Supplementary Note: Sequential Variants of a Nanobody Modelled Against a Helix-Turn-Helix Domain Protein

The target is the helix-turn-helix domain protein from Alienimonas californiensis; the binder is a nanobody, numbered sequentially along the chain shown.

Target sequence: MLSPFPPVESNDPFRVLLTPREAADVLGISERKLRDVTVPHGNLPRVMVGRCVRYRPAALEAWAAGREEAAAGDD

Starting design: QVQLQESGGGTVQPGGSLKLSCSAAPESFRKLGFTGWFRQAPGQEREFVAGITKTLRLTYYADSVKGRFTISRDNAMNAVYLQMNSVKAEDTAVYYCAAVTDLPESSSPEDFDYWGQGTQVTVSS

Predicted starting complex, target first:
Amino acid sequence: MLSPFPPVESNDPFRVLLTPREAADVLGISERKLRDVTVPHGNLPRVMVGRCVRYRPAALEAWAAGREEAAAGDD
Amino acid sequence: QVQLQESGGGTVQPGGSLKLSCSAAPESFRKLGFTGWFRQAPGQEREFVAGITKTLRLTYYADSVKGRFTISRDNAMNAVYLQMNSVKAEDTAVYYCAAVTDLPESSSPEDFDYWGQGTQVTVSS
């Protein structure tokens, strides 16, 4: 996505992708558990770079936020 | 309607440190999924400095400040802080707190819905 302001440099912090190990560390879970919650087995989105699975930090944040609300229940 | 209140701006020597704060009312702050800082020097466009997410506290930094600035979020104080270390003359700018209830798609100011009034940071010897 191109910004309507000056072009975002190639190293825009919002374009960083995480490896499965990094994503698992961020979420505090094992890589095996990460795979289980990742599409298609679960609902955590992934990005495929060739054969490599990657994760957007924003996807991890949104997934965690949704699970936090579900655990808190309806109130 | 979210009101962001900034504080901590001022004059600092090159190589020095300064800490900026951005706060909001508890009800408003809890709704902010991403809060961060932009800065604008005279004659320049606003540029993203740093930001932090609500739940995982994932941090984002512009390359120009990595290793020197640290962003943090304190839910008990309903505030986000920018610790500025090893400051340089090029850090002189008005610093704006900015936030959005979701997550921004980019470092563009257009992706942020709420803005503070700005606080001046001046690095001078």

All structures and binding outcomes in this note are computed estimates, not measurements, and only experiments could confirm them.

1. The first variant carries L58I and Y60K, both in CDR2. In the starting design, binder Leu58 packs against target Val26 and Pro57, while Tyr60 lies against Pro13 and Phe14. Predicted affinity is lower with the two edits together, so neither is kept. Ile58 still reaches Val26 but not Pro57. Lys60 hydrogen-bonds to the backbone of Pro13 and loses Phe14. A likely reason is that a charged, flexible lysine replaces the aromatic ring of tyrosine poorly beside Phe14.

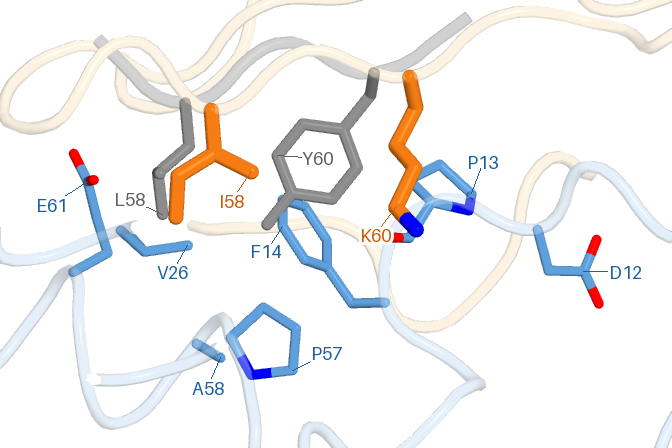
Close-up of Y60K and L58I, with old side chains gray, new ones orange, and target Asp12, Pro13, Phe14, Val26, Pro57, Ala58 and Glu61 blue. Each close-up shows one of several predicted models, with close polar atoms joined by dashes; the text counts only contacts that most of the models share.

2. Here the edits are G33Y in CDR1 and L103Y in CDR3. Gly33 makes only slight contact with target Glu61; Leu103 packs against Ala58 and Glu61. The pair gives a lower predicted affinity, and the working design stays as it was. The new side chains do find partners: Tyr33 hydrogen-bonds to Glu69, and Tyr103 spreads over Phe14, Pro57, Ala58 and Glu61. However, binder Ser107 loses its hydrogen bond to Asp12, a polar contact whose loss may outweigh these gains.

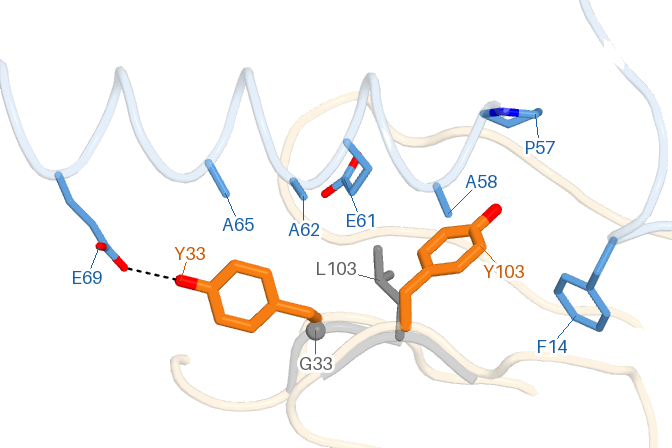
Close-up of L103Y and G33Y, with target Phe14, Pro57, Ala58, Glu61, Ala62, Ala65 and Glu69.

3. This variant combines L56Y in CDR2 with E105I and S106Y in CDR3. Leu56 sits among target Leu27, Leu60, Glu61 and Ala64, and its backbone hydrogen-bonds to Glu61. Glu105 grazes Phe14, and Ser106 grazes Asp12 and Phe14. Much lower predicted affinity follows, and the edits are dropped. The model no longer settles on a reliable binding pose, so there are no new contacts to read. The larger, more polar Tyr56 may not fit where leucine was enclosed, but the three edits are not separated.

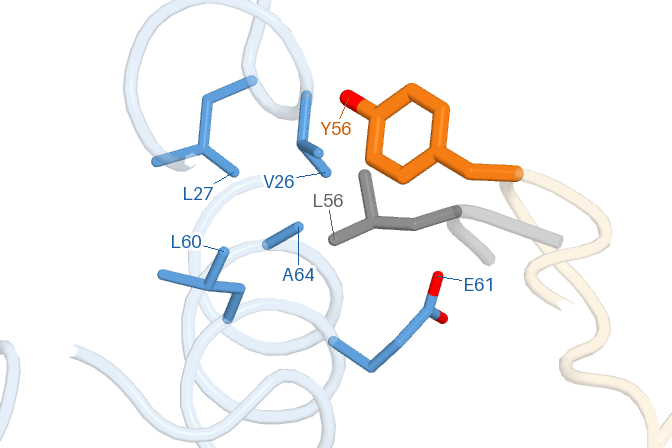
Close-up of L56Y, with target Val26, Leu27, Leu60, Glu61 and Ala64.

4. The edits are T53I in CDR2, and L103I and P109Y in CDR3. Thr53 hydrogen-bonds to target Glu61 and packs against it, Leu103 covers Ala58 and Glu61, and Pro109 has no lasting contact with the target. Predicted affinity is much lower, and the working design is unchanged. Again the binding pose is lost. Isoleucine at 53 cannot hydrogen-bond to Glu61 through its side chain, which may contribute, though the share of each edit is unknown.

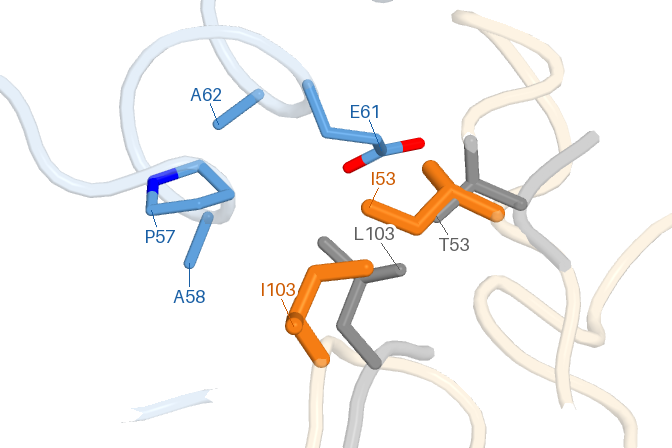
Close-up of L103I and T53I, with target Pro57, Ala58, Glu61 and Ala62.

5. K54R and L58K alter CDR2, and P104F alters CDR3. Lys54 hydrogen-bonds to target Glu61 through its backbone, Leu58 packs against Val26 and Pro57, and Pro104 rests on Phe14. For this trio, predicted affinity falls far below that of the working design, which is retained. No dependable pose remains to show what the new residues do. Placing a charged lysine at 58, against apolar Val26 and Pro57, is one plausible cause among the three edits.

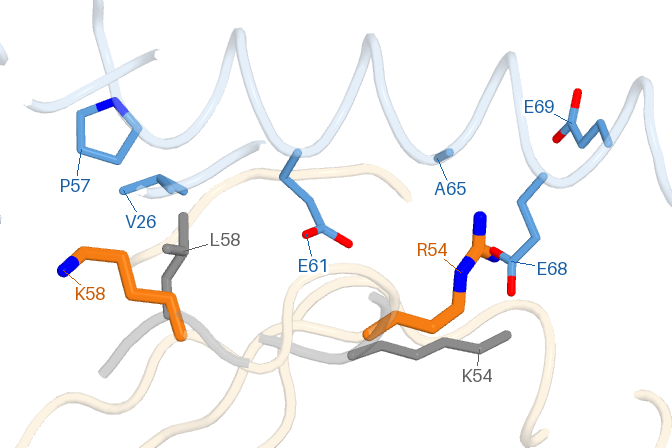
Close-up of K54R and L58K, with target Val26, Pro57, Glu61, Ala65, Glu68 and Glu69.

6. A single edit, F34I, is made in CDR1, where Phe34 packs against target Phe14. Predicted affinity is higher, and Ile34 is carried forward in the working design. Ile34 also packs against Phe14, and no other contact changes. The listed contacts therefore do not explain the gain; they show only that an apolar side chain without an aromatic ring can serve here.

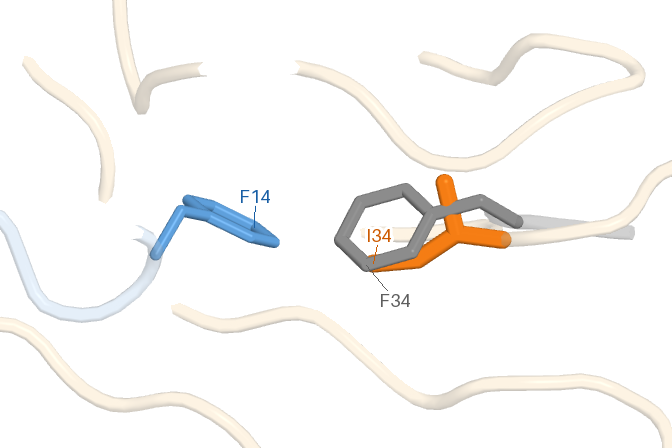
Close-up of F34I, with target Phe14.

7. With Ile34 in place, L103F and S106Y are introduced in CDR3. Leu103 packs against target Ala58 and Glu61, while Ser106 only skims Asp12, Phe14 and Arg15. The predicted affinity is about the same, and the edits are not kept. Phe103 now covers Phe14, Pro57 and Ala58, Tyr106 packs against Asp12 and Arg15, and Ser107 gains Pro13. In exchange, Thr55 loses a hydrogen bond to Glu68 and Leu58 loses Pro57. These losses may offset the added aromatic contact.

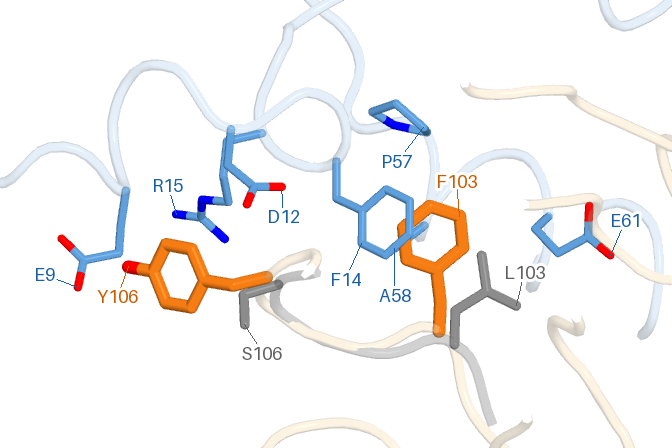
Close-up of L103F and S106Y, with target Glu9, Asp12, Phe14, Arg15, Pro57, Ala58 and Glu61.

8. This variant pairs L58E in CDR2 with P104V in CDR3. Leu58 contacts target Val26 and Pro57, and Pro104 contacts Phe14. Predicted affinity is much lower, and both edits are discarded. The pose becomes unreliable, so the new contacts cannot be described. A negative charge at 58 would face an apolar surface with Glu61 in the same region, a likely handicap, although P104V may also contribute.

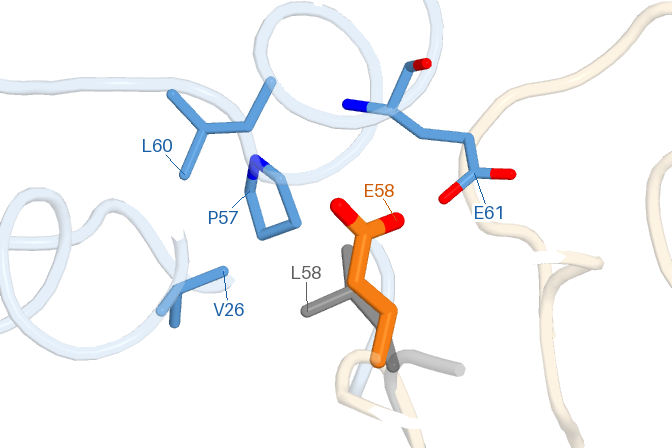
Close-up of L58E, the variant laid onto the earlier design's pose, with target Val26, Pro57, Leu60 and Glu61.

9. L103F is now made alone. The leucine it replaces packs against target Ala58 and Glu61. Little changes in predicted affinity, and Leu103 stays in the working design. Phe103 gives up Glu61 but reaches Phe14 and Pro57 as well as Ala58, and Ser107 gains Pro13. Thr55 loses its packing on Ala65 and its hydrogen bond to Glu68, and Leu58 loses Pro57. As before, wider aromatic contact appears to be balanced by losses in CDR2.

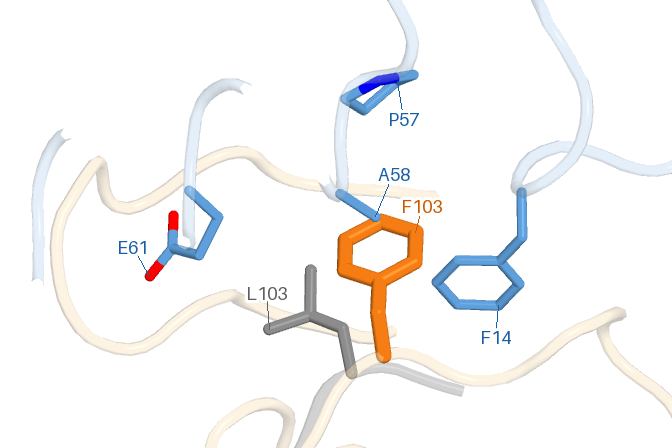
Close-up of L103F, with target Phe14, Pro57, Ala58 and Glu61.

10. L56I in CDR2 is combined with S107D in CDR3. Leu56 packs among target Leu27, Leu60, Glu61 and Ala64 and uses its backbone to hydrogen-bond to Glu61. Ser107 hydrogen-bonds to Asp12 through both backbone and side chain and also touches Phe14. The predicted affinity is much lower, so neither edit is adopted. Without a trustworthy pose, the cause stays uncertain, but Asp107 would set one negative charge against another at Asp12.

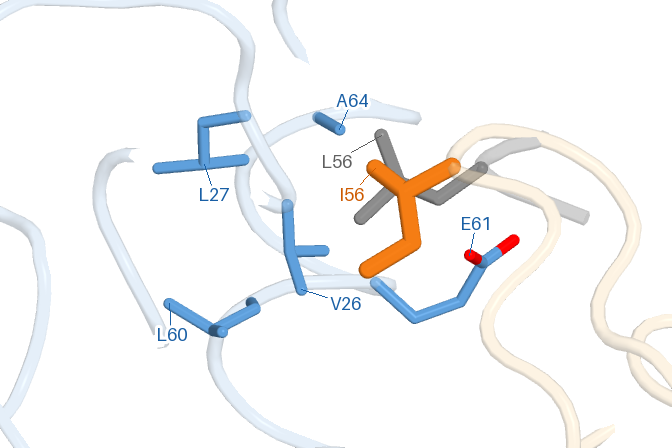
Close-up of L56I, with target Val26, Leu27, Leu60, Glu61 and Ala64.

11. Three CDR2 edits come together: R57G, L58S and Y60M. Arg57 makes marginal contact with target Glu61, Leu58 packs against Val26 and Pro57, and Tyr60 covers Pro13, Phe14 and Pro57. This set has lower predicted affinity, leaving the working design in place. Gly57 has no lasting contact, Ser58 merely grazes Val26, and Met60 keeps Pro13 and Phe14 but not Pro57. Thr55 also loses its hydrogen bond to Glu68. Small, polar Ser58 probably fills the apolar site less well than leucine.

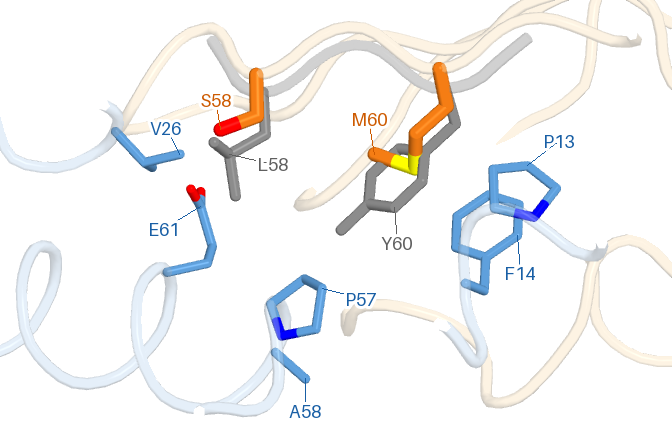
Close-up of Y60M and L58S, with target Pro13, Phe14, Val26, Pro57, Ala58 and Glu61.

12. I34F returns CDR1 to its original phenylalanine, while L103F and S106Y change CDR3. Ile34 packs against target Phe14, Leu103 against Ala58 and Glu61, and Ser106 lightly touches Asp12, Phe14 and Arg15. Predicted affinity is higher, and all three edits enter the working design. Phe34 keeps Phe14; Phe103 covers Phe14, Pro57 and Ala58; Tyr106 packs against Glu9, Asp12 and Arg15. Leu56 gains Val26 and Ser107 gains Pro13, while Phe48 loses Pro13 and Thr55 loses its hydrogen bond to Glu68. Since the same CDR3 pair with Ile34 left predicted affinity about level, Phe34 seems to suit this new setting better, reversing the earlier preference.

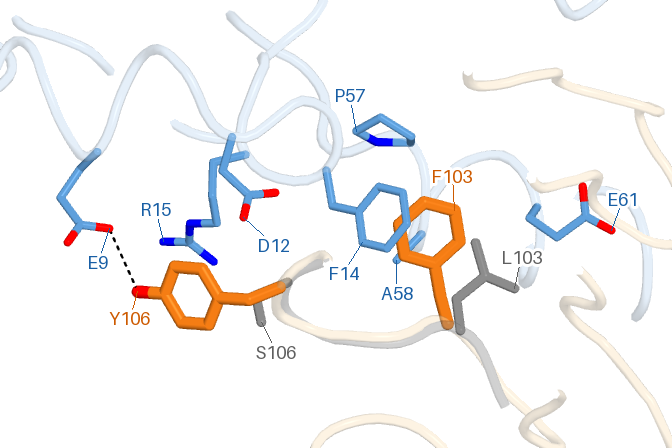
Close-up of S106Y and L103F, with target Glu9, Asp12, Phe14, Arg15, Pro57, Ala58 and Glu61.

13. Y106K replaces the new CDR3 tyrosine, which packs against target Glu9, Asp12 and Arg15. Lower predicted affinity results, and Tyr106 is retained. Lys106 packs only against Asp12, and Ser107 loses its side-chain hydrogen bond to that same residue. Despite the acidic neighbors, a positive charge near Arg15 is probably unfavorable.

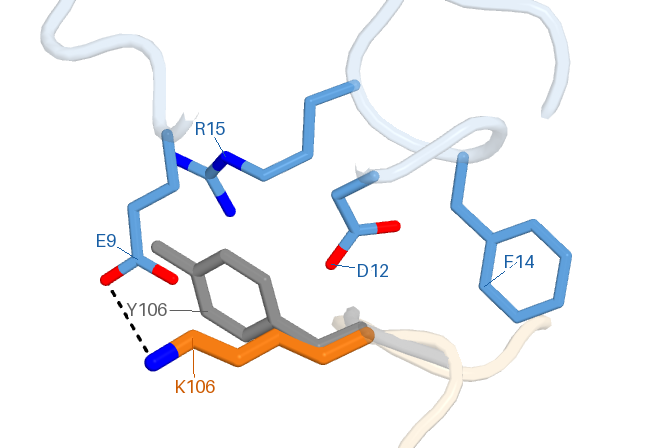
Close-up of Y106K, with target Glu9, Asp12, Phe14 and Arg15.

14. E105R reverses a charge in CDR3, at a residue that only brushes target Phe14 and Arg15. Predicted affinity stays about level, and Glu105 is kept. Arg105 has the same faint contacts, which suggests that this position contributes little, whatever its charge.

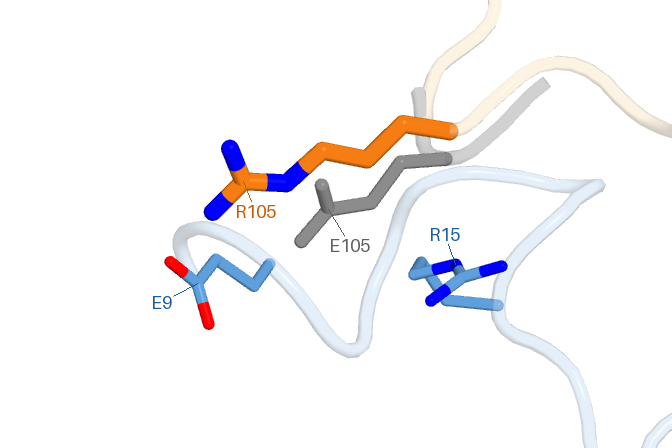
Close-up of E105R, with target Glu9 and Arg15.

15. Y60F in CDR2 accompanies F103D in CDR3. Tyr60 packs against target Pro13 and Phe14; Phe103 covers Phe14, Pro57 and Ala58. Together they bring a much lower predicted affinity, and the working design is not altered. Phe60 keeps both partners and adds Pro57, but Asp103 barely meets Ala58. Phe48 gains Pro13 and Glu105 gains Ala58, whereas Pro104 loses Phe14 and Tyr106 loses Asp12 and Arg15. The likelier culprit is Asp103, a charged residue on a largely apolar patch, though Y60F is not tested alone.

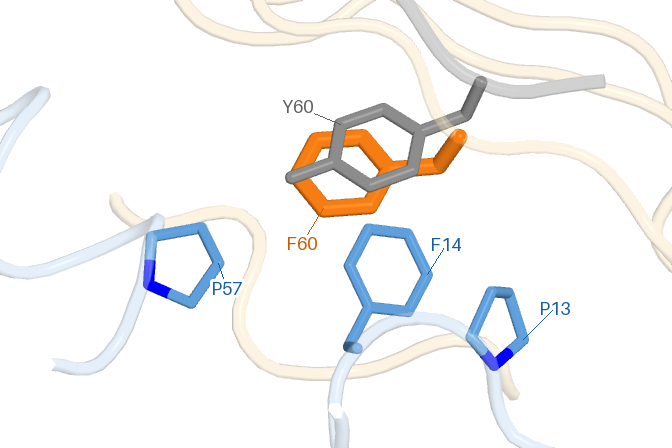
Close-up of Y60F, with target Pro13, Phe14 and Pro57.

16. The edits are T53S in CDR2 and D111S in CDR3. Thr53 hydrogen-bonds to target Glu61 and packs against it; Asp111 has no lasting target contact. Predicted affinity is higher, and both serines are carried forward. Ser53 preserves both interactions with Glu61, Ser111 remains without a steady contact, and Phe103 gains packing on Glu61. That modest change does not clearly explain the gain, nor can it be assigned to either edit.

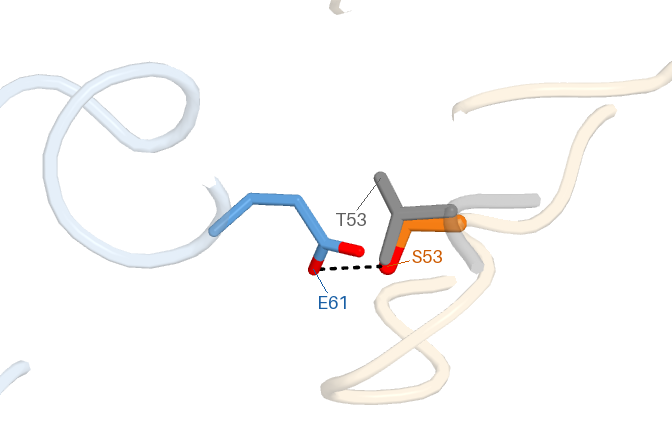
Close-up of T53S, with target Glu61.

17. G33E in CDR1 is joined by P104L and S107T in CDR3. Gly33 grazes target Glu61, Pro104 packs against Phe14, and Ser107 contacts Pro13 and Phe14 while hydrogen-bonding to Asp12 through backbone and side chain. The result is a much lower predicted affinity, and none of the edits is kept. The binder shifts on the target: Leu104 has no steady contact, Thr107 retains only Phe14, Phe103 loses Pro57, and Tyr106 loses Asp12 and Arg15. Repulsion between Glu33 and Glu61 may contribute, but the edits are not separated.

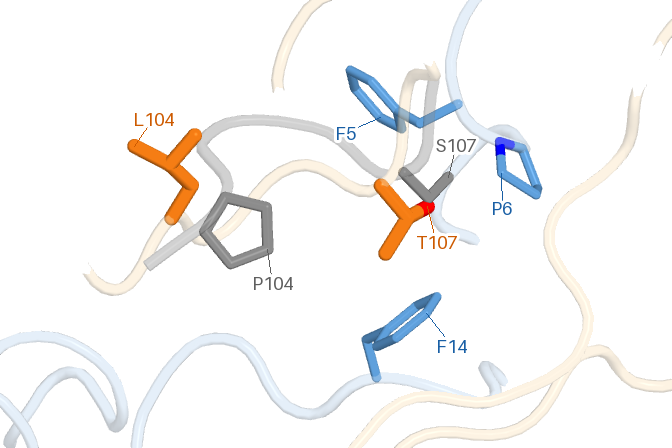
Close-up of S107T and P104L, the old binder laid onto the new pose, with target Phe5, Pro6 and Phe14.

The overall best is the working design that gained T53S and D111S. It differs from the starting design by those edits plus L103F and S106Y, and its predicted affinity is far higher than the start's.

Final design: QVQLQESGGGTVQPGGSLKLSCSAAPESFRKLGFTGWFRQAPGQEREFVAGISKTLRLTYYADSVKGRFTISRDNAMNAVYLQMNSVKAEDTAVYYCAAVTDFPEYSSPESFDYWGQGTQVTVSS

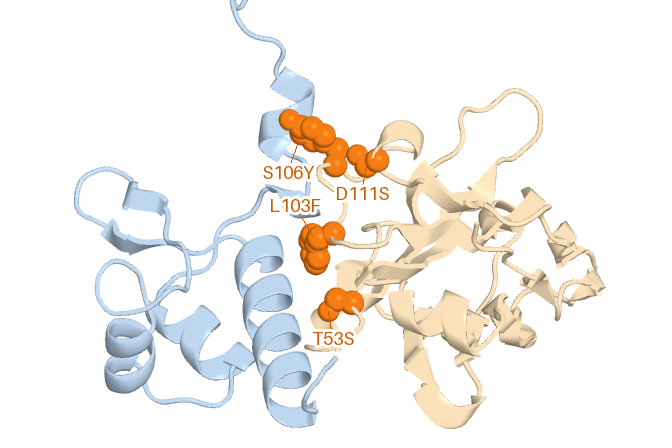
The whole final complex, with the target pale blue, the binder pale orange, and side chains that differ from the start shown as orange spheres.

What the predictions favor is an apolar and aromatic surface flanked by a few polar contacts. Around target Phe14, the binder uses Phe34, Phe48, Tyr60, Phe103 and Pro104. Position 34 accepts Phe or Ile, with the preference depending on CDR3. Phe103 alone is about neutral, but belongs to the best combination; Asp there accompanies a large loss. Leu56 and Leu58 suit the apolar ground around Val26, Leu27, Pro57 and Leu60. Every replacement tried at either position, or at Tyr60 or Pro104, comes with lower predicted affinity, though always alongside other edits.

Target Glu61 favors a small hydroxyl residue at 53, together with Thr55 and the backbones of residues 54 to 56. Asp12 favors Ser107, and Tyr106 is preferred to Lys beside Arg15. The predictions advise against charge at 58 or 103 and against acidic residues at 33 or 107, near Glu61 and Asp12, with the caution that none of these was tested alone.